# Shaping a nanobody against a helix-hairpin-helix protein

The target is a helix-hairpin-helix domain-containing protein from the Terrabacteria group, and the binder is a 123-residue nanobody.

Target sequence: MLVDLNTADAQALQRIRGVGPALAEAILAHRAENGPFSSVDELVQVKGIGAASLEKMRPHCYVGDGGAED

Starting design: QVQLQESGGGLVQAGGSLRLSCAASGQTSGIRGIGWFRQAPGKEREFVALIRLRSGKTYYADSVQGRFTISRDNAETTVYLQMNSLKPEDTAVYYCAARVKELDSGVPRWKYWGQGTQVTVSS

Computed backbone of the complex, before any changes:
């Protein structure tokens, strides 16, 4: 089941492969500081997520309501 | 280069209203969205509101949903933040920012920032 980056809480974010409590908190902090994710690619801007981690995470998440760019 | 200039900050009593303006100038063709952020003393900067310039879609932080409205002037690159039902916890420096898509990464970034305008809500 895919995780929506813009609505998931810390527990739901941890269902993403490679996301523990620290990364879940970092994702939530990014969302609070920068607004909704526009794309899954934006995850590379989160502290602790690089290109390799993003590629492992990509199959497990998506950007739903509030974030998709036109 | 893009320059952003905020205006409209000030002192207001709780329950009151205030309207902030953000005027964008320069090479504005690459801007995808305009947003408002705020930072209170000792706290992290937080997202407040965003308007996407092509679609006009708007997004709000939960803390301001229903009280704040972001809008724009269709003829100009001026964006407004109407703040109603203000609370002391809304006290902060408010910044407008412009979101662009970086060519080398393809990832949107808040690249251009205004200098900020103080909003103080007294009880």
């Amino acid at each position: 089941m895919l995780v929506d980056l813009n609505t998931a809480d810390a527990q739901a974010l941890q269902r993403i492969r490679g996301v523990g409590p620290a990364l879940a908190e970092a994702i939530l902090a990014h969302r609070a500081e920068n607004g909704p994710f526009s794309s899954v690619d934006e995850l590379v801007q989160v502290k602790g997520i690089g290109a390799a981690s993003l590629e492992k995470m990509r199959p497990h998440c998506y950007v739903g309501d509030g974030g998709a760019e036109d | 280069q893009v320059q952003l200039q905020e205006s409209g900050g000030g002192l207001v009593q709780a329950g009151g209203s205030l309207r902030l303006s953000c005027a964008a100038s320069g090479q504005t063709s690459g801007i995808r969205g305009i947003g408002w952020f705020r930072q209170a003393p000792g706290k992290e900067r937080e997202f407040v509101a965003l308007i996407r310039l092509r679609s006009g879609k708007t997004y709000y932080a939960d803390s301001v949903q229903g009280r704040f409205t972001i809008s724009r002037d269709n003829a100009e690159t001026t964006v407004y933040l109407q703040m109603n039902s203000l609370k002391p916890e809304d006290t902060a420096v408010y910044y407008c920012a412009a979101r662009v898509k970086e060519l080398d990464s393809g990832v949107p970034r808040w690249k251009y920032w205004g200098q900020g305008t103080q909003v103080t809500v007294s009880s």

Numbering runs sequentially along each chain, with no antibody scheme. All structures and binding changes here are computed by a model, not measured.

The nanobody starts with framework residues Phe37 and Phe47 against the target's Asn34, and Phe47 also covering Gly35 and Pro36. From CDR2, Tyr59 rests on target Pro36 and Gly66. In CDR3, Arg99 forms a salt bridge with target Glu42, while Val107 lies against Asp41, Glu42 and Gln45. Each trial edits the parent, meaning the best design so far.

## Around the three binding loops

What happens when CDR2's tyrosine 59 changes to glycine?

Prediction: binding is about the same, and the parent stays. Glycine gives up the ring's packing on target Pro36 and Gly66, while binder Arg54 picks up target Asp70, which may compensate.

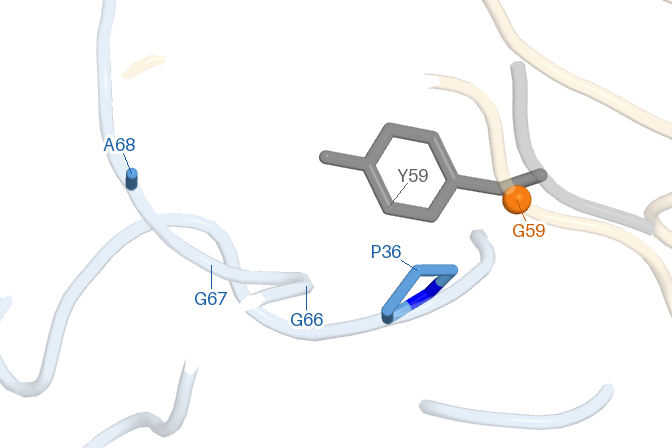
Tyrosine 59 to glycine near target Pro36 and Gly66, with the old side chain gray, the new one orange and target residues blue. Each close-up shows one of several predicted models, with close polar atoms joined by dashes; the text goes by what most predictions agree on, which may be fewer bonds.

What about arginine 32 to glutamine, in CDR1?

Prediction: it scores level with the parent and is set aside. Neither side chain holds a steady target contact. Binder Arg99 loses its bonds to target Ser38 and Glu42, at no evident cost.

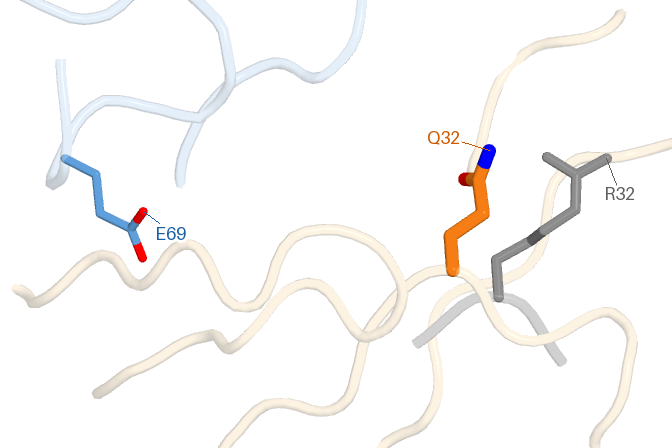
Arginine 32 to glutamine, with target Glu69.

How does proline 108 to leucine fare in CDR3?

Prediction: this is expected to be a much stronger binder, and it becomes the parent. Proline made a backbone hydrogen bond to target Gln45, whereas leucine packs against Ser38. Binder Arg32 and Arg54 gain contacts with target Glu69 and Asp70, respectively, though Arg99 lets go of Ser38 and Glu42. Leucine's longer reach and freer backbone may help the loop settle.

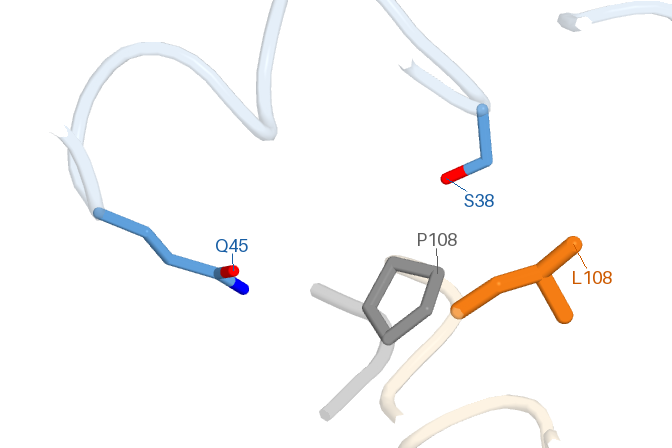
Proline 108 to leucine, with target Ser38 and Gln45.

## CDR2, between Pro36 and the target's tail

Does changing arginine 52 to lysine matter?

Prediction: binding barely moves, so the parent is kept. Lysine preserves the hydrogen bond to target Ala68's backbone and the packing on Asp70, but loses the Asp70 salt bridge and Ala68 packing. That salt bridge appears dispensable.

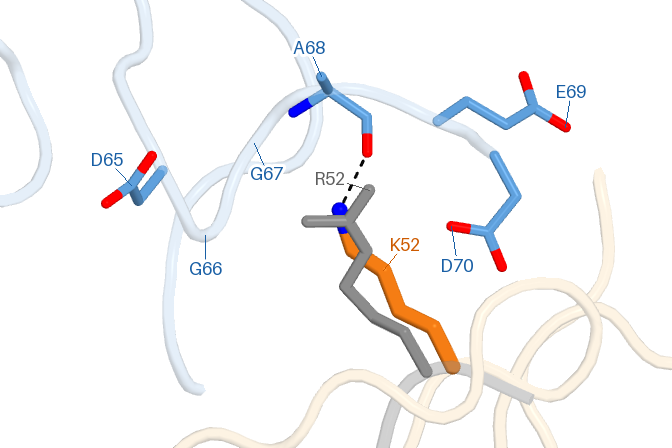
Arginine 52 to lysine, with target Ala68 and Asp70.

What does leucine 50 to isoleucine do?

Prediction: it scores below the parent and is dropped. Leucine grazes target Pro36, while isoleucine, branching nearer the backbone, makes no steady contact. The salt bridge from binder Lys57 to target Asp65 also disappears.

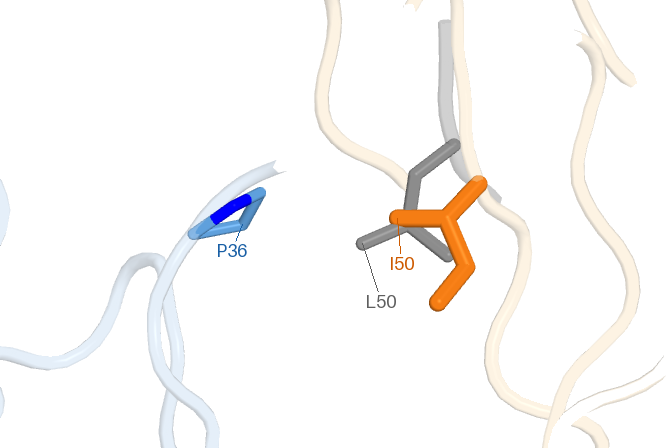
Leucine 50 to isoleucine, with target Pro36.

And leucine 50 to tryptophan?

Prediction: binding is weaker, so leucine stays. The large ring still only brushes target Pro36. Binder Arg99 regains target Glu42, but Arg32, Arg52 and Arg54 lose contacts with the target's Glu69 and Asp70. With isoleucine also behind, this position seems sensitive to shape.

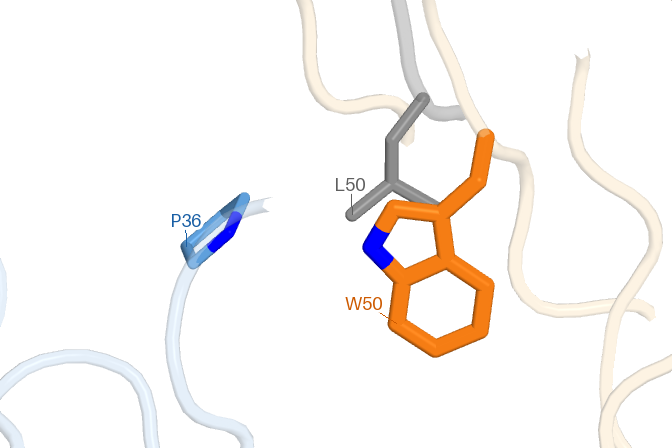
Leucine 50 to tryptophan, with target Pro36.

What follows from arginine 52 to tyrosine?

Prediction: the edit boosts binding and joins Leu108 in the new parent. Arginine reached target Ala68 and Asp70; tyrosine hydrogen-bonds to Gly66's backbone and packs on Gly67 and Ala68. A flat ring plausibly suits these small residues, which leave backbone exposed.

Binder Tyr59 also gains a hydrogen bond to target Asp65, and Arg99 engages Pro36's backbone and Glu42. In exchange, binder Arg32, Arg54 and Ser55 lose bonds to the target's Glu69 and Asp70.

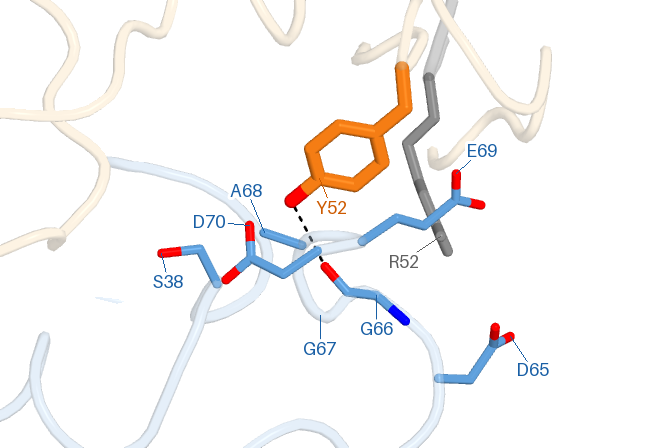
Arginine 52 to tyrosine, with target Gly66, Gly67, Ala68 and Asp70.

## CDR3 and the helix at Asp41 to Gln45

How does arginine 109 to lysine compare?

Prediction: the two are about even, and the parent stands. Both positively charged side chains only skim target Gln45, so the interface hardly changes.

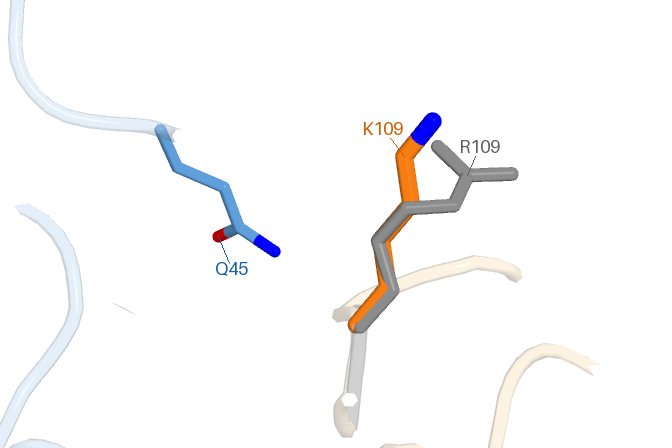
Arginine 109 to lysine, with target Gln45.

What is the effect of valine 107 to leucine?

Prediction: it comes out behind and is discarded. Valine packs on target Asp41 and Glu42, but leucine keeps only Asp41. Hydrogen bonds from binder Tyr59 to target Asp65 and from binder Leu108's backbone to target Gln45 also go. The longer side chain may fit awkwardly against the helix.

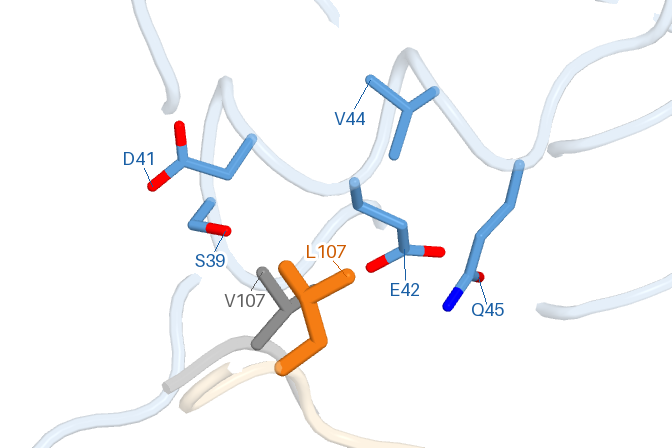
Valine 107 to leucine, with target Asp41 and Glu42.

## Across the loops and the target's tail

What if arginine 32 changes to lysine?

Prediction: there is no real difference, so the parent remains. The charge is preserved, and neither residue steadily touches the target.

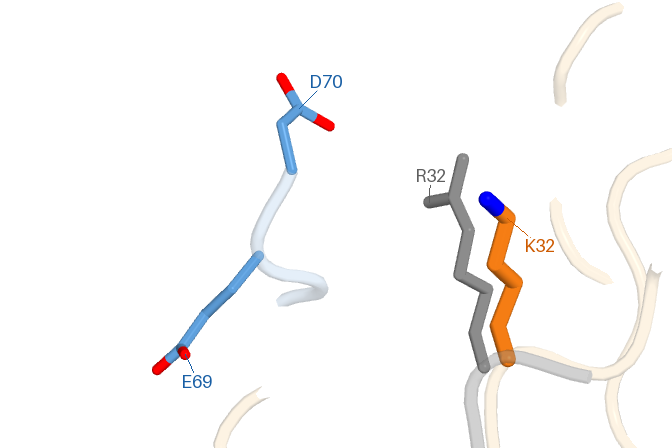
Arginine 32 to lysine, with target Glu69 and Asp70.

Where does tyrosine 52 to histidine land?

Prediction: it scores far below the parent, and tyrosine stays. Histidine barely reaches target Gly66, losing the backbone hydrogen bond and the packing on Gly67 and Ala68. Binder Tyr59's bond to target Asp65 goes too, as do Arg99's bonds to Pro36 and Glu42. Arginine, lysine and tyrosine all reach the tail's backbone, so histidine is probably too short.

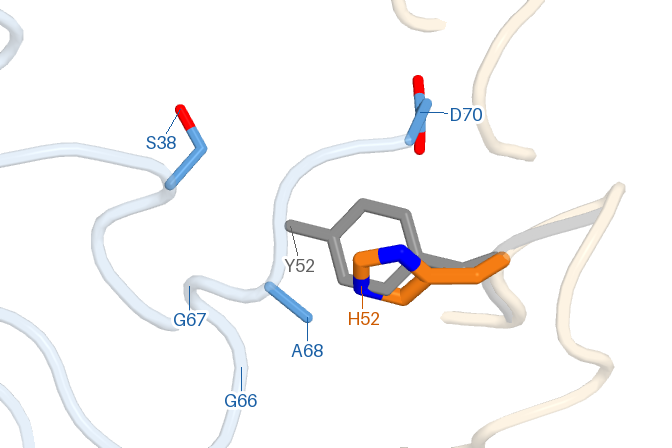
Tyrosine 52 to histidine, with target Gly66, Gly67 and Ala68.

How does leucine 50 to isoleucine fare with Tyr52 in place?

Prediction: it again diminishes binding and is not kept. Leucine now packs properly on target Pro36, and isoleucine loses that contact. Binder Tyr52 slips from target Gly66 and Gly67, and Tyr59 loses its bond to Asp65, suggesting that leucine helps position both rings.

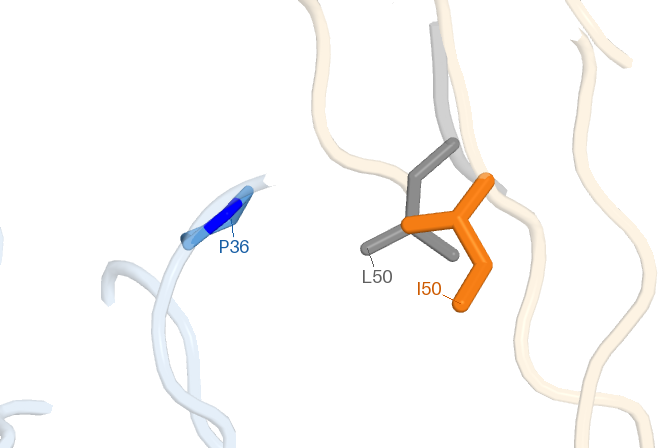
Leucine 50 to isoleucine, with target Pro36.

What does serine 105 to threonine change in CDR3?

Prediction: binding holds steady, and the parent is unchanged. Neither residue has a lasting target contact, so the added methyl group has nothing there to pack against.

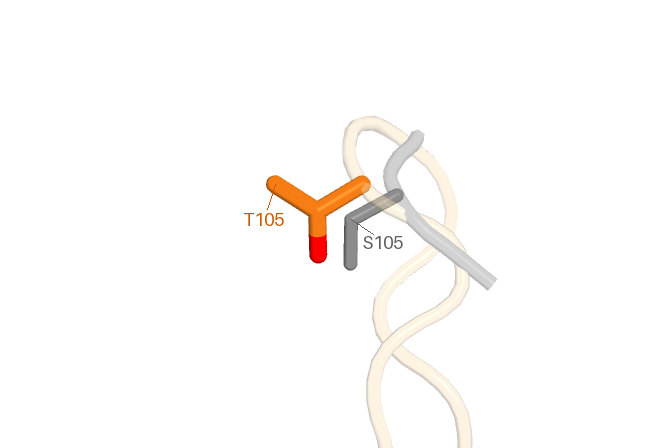
Serine 105 to threonine, with no target residue close enough to draw.

What comes of tyrosine 59 to threonine?

Prediction: this is expected to be a much weaker binder, so Tyr59 stays. Tyrosine packs on target Pro36, Asp65 and Gly66, hydrogen-bonding to Asp65 and the Gly66 backbone. Threonine keeps only Pro36. Binder Leu108 also loses target Ala68, and new contacts from Arg32 and Tyr52 to target Glu69 do not make up the difference.

Glycine was tolerated here in the starting design, before Tyr59 had these hydrogen bonds. The ring's value therefore seems to depend on its surroundings, although the replacements differ too.

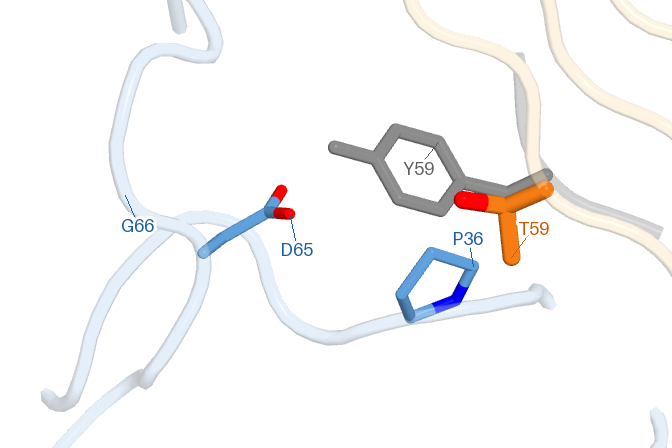
Tyrosine 59 to threonine, with target Pro36, Asp65 and Gly66.

## The CDR3 loop and the rim of the interface

How does valine 107 to serine turn out?

Prediction: it ties with the parent and is not adopted. Serine keeps the packing on target Asp41 and Glu42 and adds a backbone hydrogen bond to Ser39, while binder Gly106's backbone bonds to Ser39 and Asp41. Binder Tyr52 shifts from target Ala68 to Glu69, and Leu108 loses its bond to Gln45. Set beside leucine, this suggests that compactness matters more than hydrophobicity.

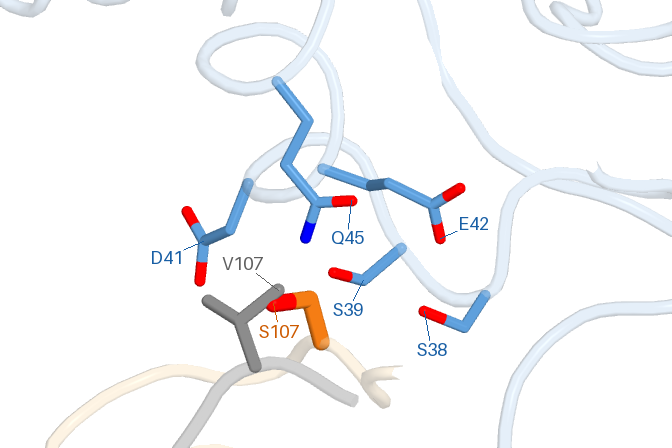
Valine 107 to serine, with target Ser39, Asp41 and Glu42.

What about arginine 32 to phenylalanine?

Prediction: binding is much the same, and arginine stays. Like the arginine, the ring finds no steady target contact, so the charge appears unimportant.

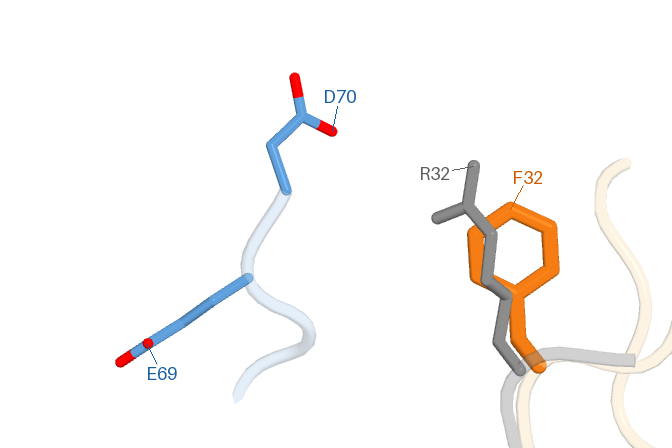
Arginine 32 to phenylalanine, with target Glu69 and Asp70.

Does arginine 54 to methionine, in CDR2, make a difference?

Prediction: it scores alongside the parent, which is retained. Arginine only grazes target Glu69 and Asp70, whereas methionine packs on Glu69 and makes a backbone hydrogen bond to it. The contacts do not explain why this brings no gain.

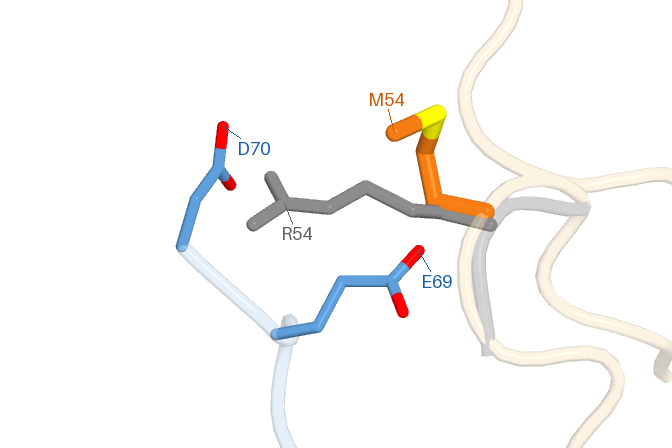
Arginine 54 to methionine, with target Glu69 and Asp70.

## What this target wants

The best design carries proline 108 to leucine and arginine 52 to tyrosine. Its modelled interface is confident, and its predicted binding is far stronger than at the start.

Final design: QVQLQESGGGLVQAGGSLRLSCAASGQTSGIRGIGWFRQAPGKEREFVALIYLRSGKTYYADSVQGRFTISRDNAETTVYLQMNSLKPEDTAVYYCAARVKELDSGVLRWKYWGQGTQVTVSS

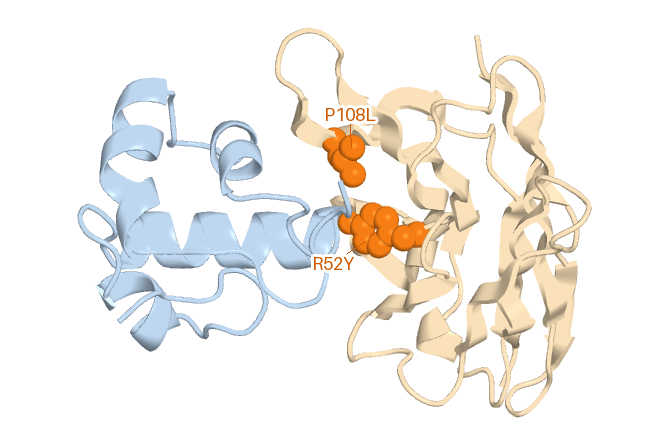
The final complex, with the target pale blue, the binder pale orange and the side chains that differ from the start as orange spheres.

The predictions favor long aromatic side chains that can hydrogen-bond at binder positions 52 and 59, where tyrosines cover target Asp65 to Ala68. They favor leucine at 50, against target Pro36, and leucine at 108, against Ser38 and Ala68. Position 107 suits something compact, such as valine or serine, beside target Asp41 and Glu42.

Binder Phe37, Phe47 and Trp110 hold the target's Asn34 region in both the starting and final models, and Arg99 pairs with Glu42 in both, though none was edited. Positions 32, 54, 105 and 109 tolerate the edits tried.

The predictions argue against histidine at 52, threonine at 59, isoleucine or tryptophan at 50, and leucine at 107. Although the target's tail is acidic, they give more support to fitting its shape and bonding to its backbone than to pairing charges with Glu69 and Asp70.